The target is a SpoIIAA-like protein from Flavobacteriaceae.

Target sequence: MLDISNSTMVIEPLKVLDTEIGEIKIYDNLIIMEGKEDSLFSFRTGIFILLNLISQVGIRPVVYISNRVNNYSVDPNDYKYLEMIPNLKGIAVVSYSDWAKNAAKLEKRFYKKPFETFGSLDEAKEWASSLLE

Starting minibinder sequence: MSKEELKEKILDEEELEFIEKVLDKLAEQFKGEGRKKIRKRFDKFMKYLKEDNEELKKKLKKLKQ

The two are predicted to dock like this:
Amino acid sequence: MLDISNSTMVIEPLKVLDTEIGEIKIYDNLIIMEGKEDSLFSFRTGIFILLNLISQVGIRPVVYISNRVNNYSVDPNDYKYLEMIPNLKGIAVVSYSDWAKNAAKLEKRFYKKPFETFGSLDEAKEWASSLLE
Amino acid sequence: MSKEELKEKILDEEELEFIEKVLDKLAEQFKGEGRKKIRKRFDKFMKYLKEDNEELKKKLKKLKQ
């Protein structure tokens, strides 16, 4: 209880964006997204969200964490856009079932910069810290 | 994808120009040769975006047949 409760509930984001596809929490060097169950993540919707994130983050080095509490998928052909953002240092996908973890491992094949899958936010945050050192 | 869904996802010229301006503004925050490398990367970004946008326009055109 202590570790999960204190770690996740105490940390305050710099900004929270409520988008039509989900909630995005922006920290100094982390971006954490939780997509909505019914949302469609298309390249147009993703591009405008990306622009908003660029406006908030600027050139700060960041790691993006996709916290997949709800079932949704990302079109892996859109990863080519994310690869071109120089301060995006990595993508972490947090999945909560074996099926979802295996699906995320297949996504990894489409991303040429650091990309890893995890079973918890804490693991993803630790990995993110290692990339930002 | 329905006709209405495609129309909502196709970017117009004003939207494409806005995207390019945001990327240019980000590139300006880098210095020297790093800026040149990043601007070339963003030119490729815009190329891919326009190509994807044209594919959506072709799909919309086929639905009108």

Every structure and every effect on binding described here was computed from a model of the interface, and none was measured.

## Round 1: F42V, K44Y, Y48K

The binder replacements F42V, K44Y and Y48K were together expected to reduce affinity, and the starting design remained the running best. The binder's Phe42 had rested on target Pro86, Lys44 on target Met84, and Tyr48 against target Lys80, Tyr81 and Met84. The variant could not be placed reliably. Removing two aromatic rings from one helix may have cost packing, but no replacement could be singled out.

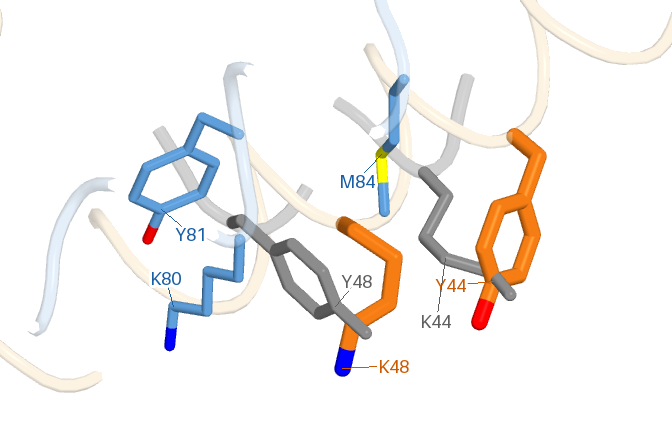
Y48K and K44Y near target Lys80, Tyr81 and Met84, with old side chains in gray, new ones in orange and target residues in blue. Throughout, dashed lines are the polar contacts of just the one model drawn; the description keeps to bonds found in a majority of the models.

## Round 2: L26E

L26E, in the binder's second helix, was predicted to be harmful and was dropped. Leu26 had lain against target Ile54, Gly58 and Ile59, whereas the glutamate variant had no dependable bound arrangement. This largely nonpolar patch probably offered a carboxylate little compensation for shedding its water.

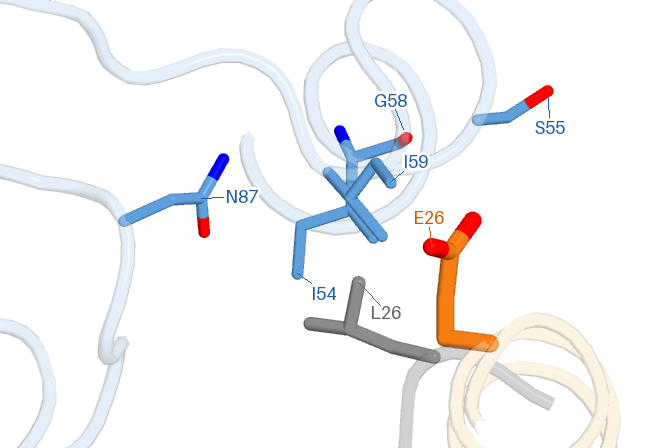
L26E beside target Ile54, Ser55, Gly58, Ile59 and Asn87.

## Round 3: E8R, V22M, I38L

With E8R, V22M and I38L, the binder was less likely to bind, by the model, and the running best stood. Its Glu8 had formed a backbone hydrogen bond to target Arg44, while Val22 touched target Leu51 and Ile38 touched target Pro86. The new complex was too uncertain to show whether the charge reversal or the reshaped hydrophobic side chains mattered.

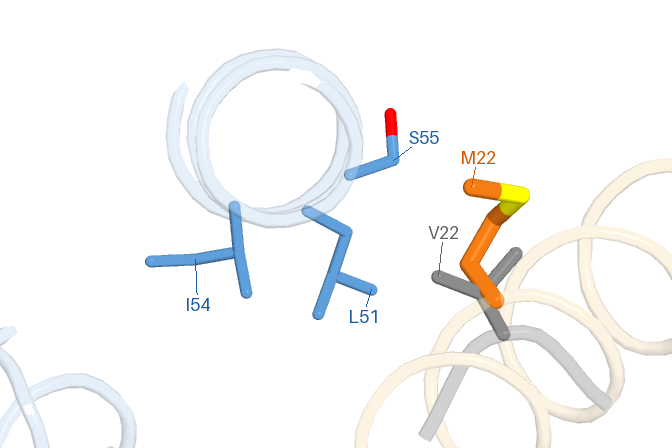
V22M next to target Leu51, Ile54 and Ser55.

## Round 4: E8S, I19L, Y48L

The combination of E8S, I19L and Y48L was expected to enhance affinity and became the running best. The backbone hydrogen bond at binder position 8 moved from target Arg44 to Ser42. Binder Leu19 kept target Leu51 but exchanged Ile47 for Phe43. Binder Leu48 retained the packing and backbone hydrogen bond with target Tyr81, while giving up Lys80 and Met84.

Elsewhere, binder Lys9 gained a salt bridge to target Asp75, Ile10 lost its backbone bond to target Arg44, and Leu11 left target Phe48. These mixed changes did not clearly explain the gain.

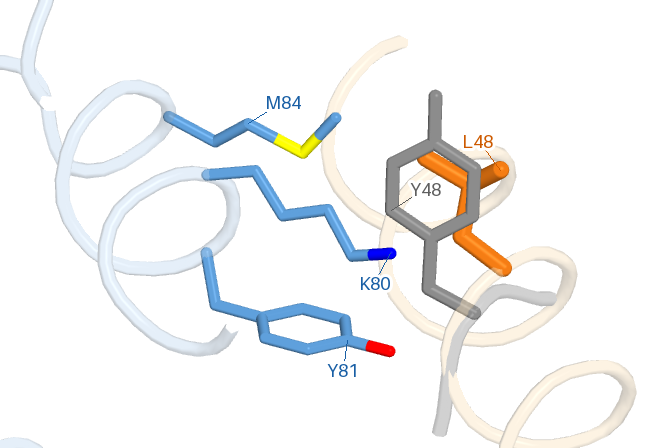
Y48L alongside target Lys80, Tyr81 and Met84.

## Round 5: S8A, L11M, E15V

A variant carrying S8A, L11M and E15V was expected to be a much weaker binder and was set aside. Binder Ser8 had hydrogen-bonded to target Ser42, Leu11 had nestled against target Phe43 and Arg44, and Glu15 had formed a salt bridge with that arginine. No credible complex emerged. Valine cannot pair with a charge, making the salt bridge one plausible casualty.

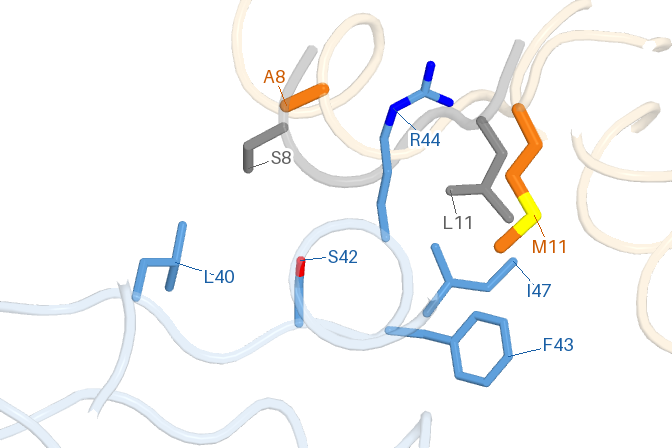
L11M and S8A near target Leu40, Ser42, Phe43, Arg44 and Ile47.

## Round 6: L19I

L19I, which restored the binder's original residue, outperformed the running best in silico and was carried forward. Isoleucine kept target Leu51 and returned from target Phe43 to Ile47. Binder Leu48 also reached target Met84, although Lys9 lost its salt bridge to target Asp75. Branching close to the backbone apparently suited this spot, suggesting that round 4 had gained in spite of I19L.

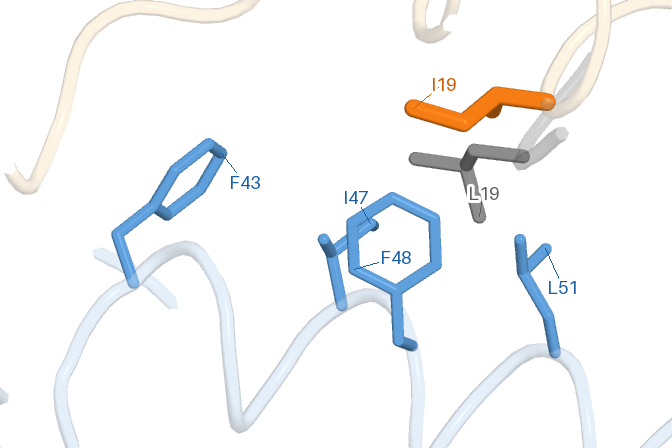
L19I among target Phe43, Ile47, Phe48 and Leu51.

## Round 7: F45W

F45W was predicted to be very harmful and was not kept. Phe45, in the binder's third helix, had sat against target Tyr81 and Met84, and with tryptophan the model found no convincing fit. Both residues are aromatic, so the larger double ring may simply have been the wrong shape for the space.

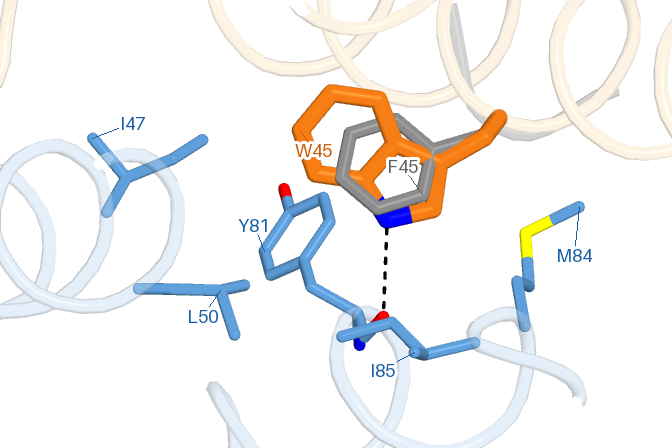
F45W facing target Ile47, Leu50, Tyr81, Met84 and Ile85.

## Round 8: F30K

F30K was expected to reduce affinity sharply, leaving the running best unchanged. From the loop after the binder's second helix, Phe30 had covered target Ile59 and Pro86. The lysine variant's position on the target was unresolved. A flexible, charged chain was probably a poor substitute for a flat ring on these nonpolar residues.

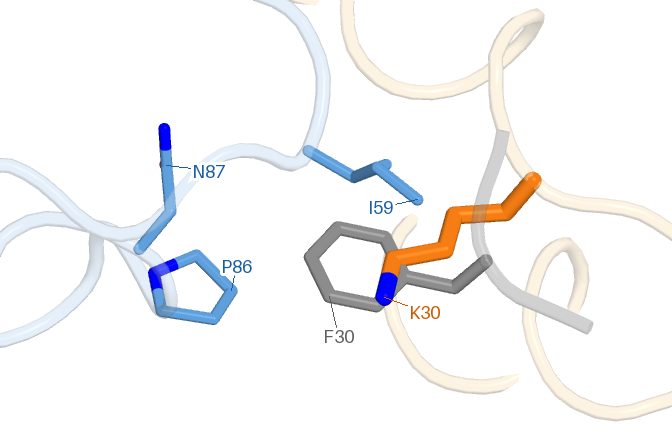
F30K near target Ile59, Pro86 and Asn87.

## Round 9: F30L

F30L underperformed badly in silico and was discarded. Leucine preserved the hydrophobic character of binder Phe30, yet no trustworthy arrangement replaced the ring's contacts with target Ile59 and Pro86. Taken with the lysine result, this suggested that the site needed a broad aromatic face, since aromatic rings stack well against proline.

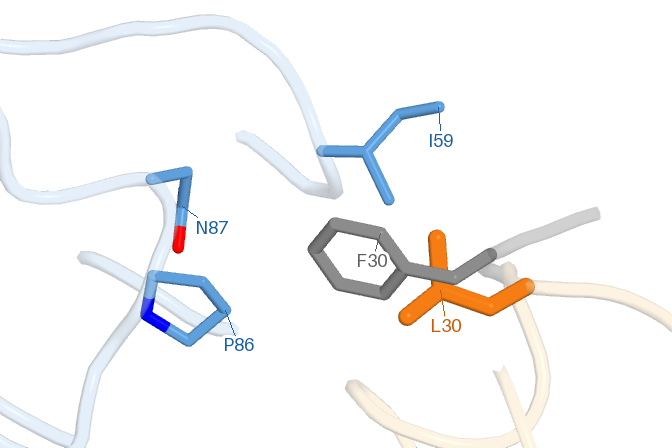
F30L beside target Ile59, Pro86 and Asn87.

## Round 10: S8A, L26Q, F30L

Combining S8A, L26Q and F30L made the design far less likely to bind, by the model, and none was retained. Binder Ser8 had only grazed target Arg44, but Leu26 and Phe30 had jointly covered target Ile54, Gly58, Ile59 and Pro86. The variant's placement was unreliable. Because F30L alone had caused a large predicted loss, little could be learned about its companions.

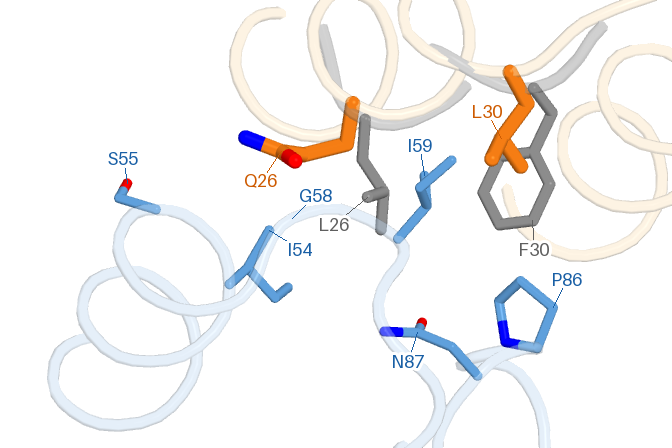
L26Q and F30L, with the variant laid onto the earlier design's pose, near target Ile54, Gly58, Ile59 and Pro86.

## Round 11: L26N

The L26N variant was expected to be a weaker binder, so the running best kept its leucine. Asparagine still touched target Ile54 and hydrogen-bonded to the backbone of target Gly58, but no longer reached Ile59. Binder Lys9 meanwhile gained contact with target Phe43 and a salt bridge to Asp75. The new bonds apparently did not repay the loss of nonpolar surface at position 26.

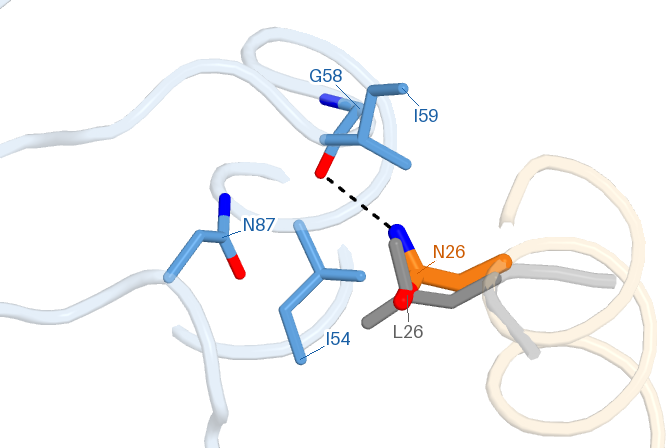
L26N against target Ile54, Gly58, Ile59 and Asn87.

## Round 12: F30Y, L48E, K57E

F30Y, L48E and K57E were jointly predicted to be very harmful and were dropped. Binder Phe30 had contacted target Ile59 and Pro86, Leu48 had leaned on target Met84, and Lys57 had no lasting partner on the target. The model could not settle on a complex. A charge beside the methionine or a hydroxyl on the ring could each have been responsible.

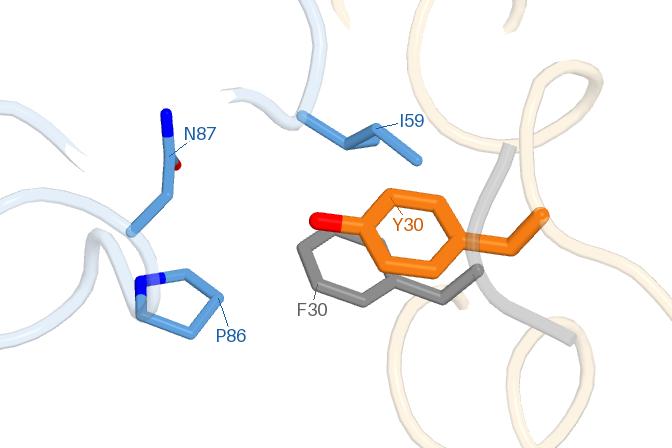
F30Y near target Ile59, Pro86 and Asn87.

## Round 13: K9Q

K9Q, in the binder's first helix, was predicted to be helpful and joined the running best. Lysine had only brushed target Phe43 and Arg44. Glutamine hydrogen-bonded to target Ser42 and the backbone of Arg44, while binder Leu56 gained contact with target Phe43. A neutral amide can both donate and accept hydrogen bonds, and it probably sat more comfortably beside arginine than another positive charge did.

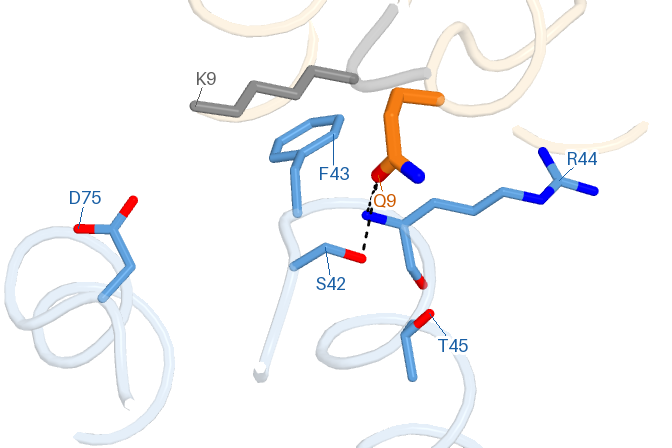
K9Q near target Ser42, Phe43, Arg44, Thr45 and Asp75.

## Round 14: V22L, K44Y, F45M

Together, V22L, K44Y and F45M were expected to reduce affinity greatly, and the running best held. Binder Leu22 and Tyr44 kept their predecessors' partners, target Leu51 and Met84 respectively. Binder Met45 still met target Tyr81 and Met84 but missed Leu50, which phenylalanine had reached. Binder Phe18 also lost target Leu51, and Leu26 lost target Ile59. Packing seemed to loosen along both helices, with no single cause isolated.

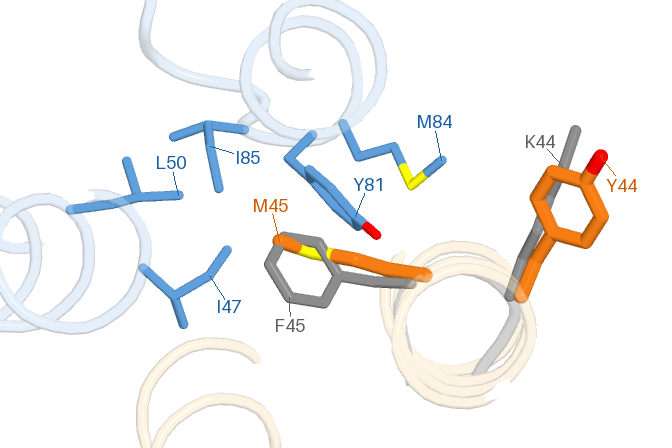
F45M and K44Y opposite target Ile47, Leu50, Tyr81, Met84 and Ile85.

## Round 15: L26H, F30W, F42Y

With L26H, F30W and F42Y, the design was expected to be a stronger binder, and it became the running best. Binder His26 gave up target Ile59 but kept Ile54 and Gly58, adding a hydrogen bond to the glycine's backbone. Binder Trp30 covered target Ile59 and Pro86 and extended to Asn87. Binder Tyr42 added target Ile85 to Pro86, and Ile19 gained target Phe48.

Histidine made the same kind of bond as asparagine had, but now with a ring for packing and a larger neighbor on target Ile59. That may explain the different outcome, although the credit belonged to the set.

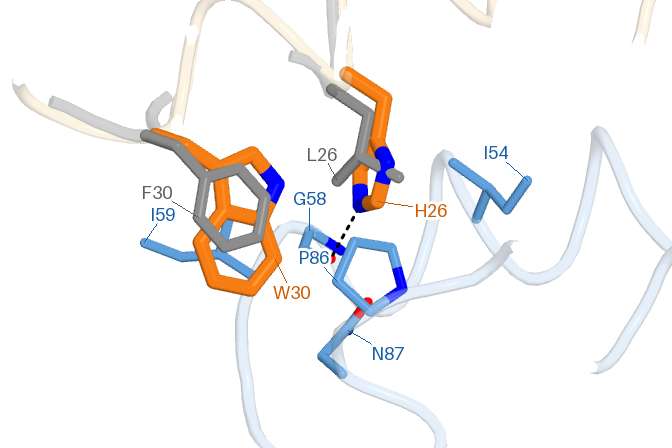
L26H and F30W around target Ile54, Gly58, Ile59, Pro86 and Asn87.

## Round 16: L11A, V22L, L23F

The set L11A, V22L and L23F fell far below the running best in silico and was rejected. Binder Ala11 kept target Phe43 but lost Arg44 and Phe48. Binder Leu22 spread from target Leu51 to Asn52 and Ser55, and Phe23 pressed on Leu51, which Leu23 had only skimmed. Meanwhile, binder Phe18, Ile19 and Gln29 lost target Leu51, Ile47 and Ile59, respectively. The added bulk may have displaced the helix while alanine weakened the preceding loop's hold.

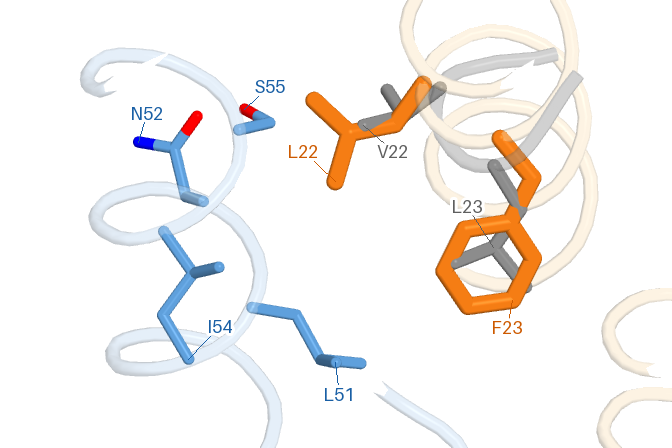
V22L and L23F near target Leu51, Asn52, Ile54 and Ser55.

## Round 17: S8E

S8E was predicted to be harmless but no improvement, so serine stayed. Binder Ser8 had made a backbone hydrogen bond to target Arg44, which glutamate only glanced. This position seemed to matter little. With both reversions now examined, Y48L was the likeliest source of the gain in round 4, though it was never tried alone.

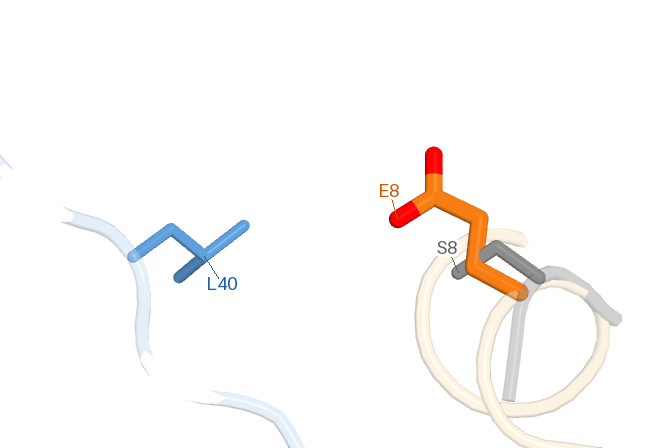
S8E near target Leu40.

## Round 18: E5M, E15W, Y42R

E5M, E15W and Y42R left the design much less likely to bind, by the model, and were not adopted. Binder position 5 went from no steady contact to a faint one with target Leu40. Binder Trp15 kept target Phe48 but forfeited the salt bridge to Arg44, and binder Arg42 abandoned target Ile85 and Pro86. Binder Phe18 and Ile19 also lost packing. New contacts, including a hydrogen bond from binder His26 to target Asn87, apparently could not compensate.

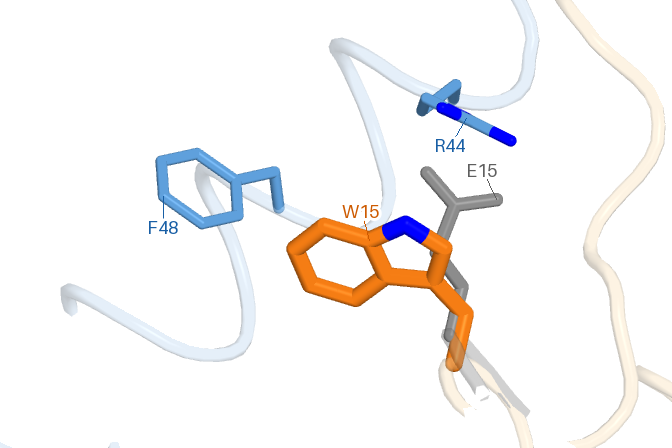
E15W beside target Arg44 and Phe48.

## Round 19: E15D, H26Y, W30Y

The replacements E15D, H26Y and W30Y were expected to reduce affinity and were not carried forward. Binder Asp15 preserved the contacts with target Arg44 and Phe48. Binder Tyr26 added target Ile59 and Pro86 and hydrogen-bonded to Asn87 instead of the Gly58 backbone. Binder Tyr30 kept only target Ile59, losing Pro86 and Asn87. Elsewhere, binder Gln9 and Asn53 gained contacts while Leu11 lost target Phe48. Reduced coverage from position 30 may have mattered, but the contacts gave no clear explanation.

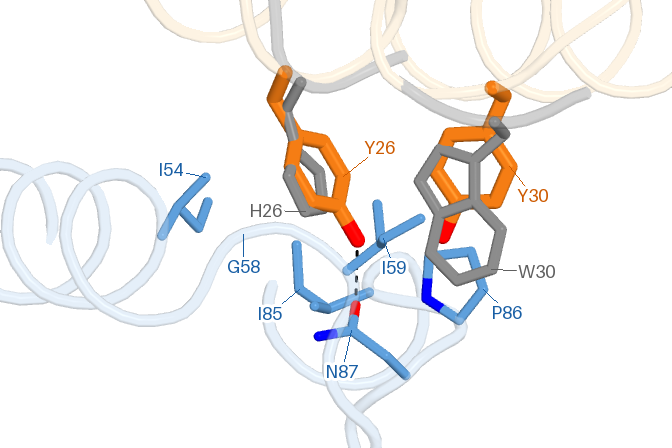
H26Y and W30Y among target Ile54, Gly58, Ile59, Ile85, Pro86 and Asn87.

## What the predictions favor

The best design overall came from round 15 and differed from the start by E8S, K9Q, L26H, F30W, F42Y and Y48L. It was expected to be a far stronger binder, and its interface was modelled with confidence.

Final sequence: MSKEELKSQILDEEELEFIEKVLDKHAEQWKGEGRKKIRKRYDKFMKLLKEDNEELKKKLKKLKQ

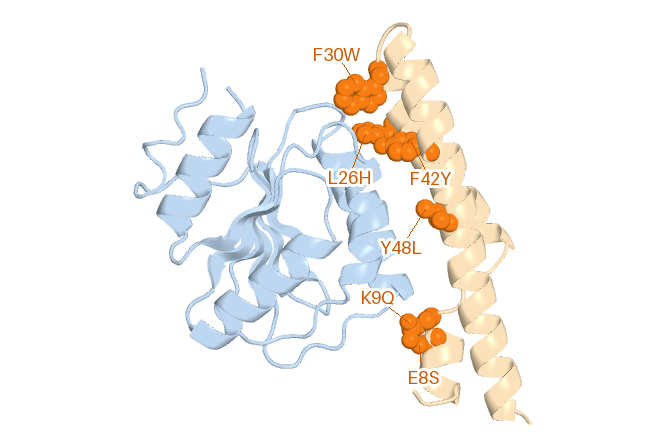
The whole final complex, with the target in pale blue, the binder in pale orange and side chains that differ from the start as orange spheres.

The predictions favored a closely fitted hydrophobic center. Binder Leu11, Phe18, Ile19 and Val22 covered target Phe43, Ile47, Phe48 and Leu51, with isoleucine preferred to leucine at position 19. Binder Phe45, Leu48 and Leu49 gathered around target Tyr81, the first two also reaching Met84. Around target Ile59 and Pro86, the model favored aromatic rings at binder positions 30 and 42, best as tryptophan and tyrosine alongside His26, which combined packing with a hydrogen bond to target Gly58.

Polar partners framed this center: neutral binder Gln9 near target Ser42, Glu15 paired with target Arg44, and Asp52, never varied, paired with target Lys80. The predictions argued against glutamate or asparagine at binder position 26, a nonaromatic residue at 30, and tryptophan at 45. Less conclusively, because the evidence came from combinations, they also discouraged extra bulk at 22, a charge at 42 or 48, and loss of the acid at 15.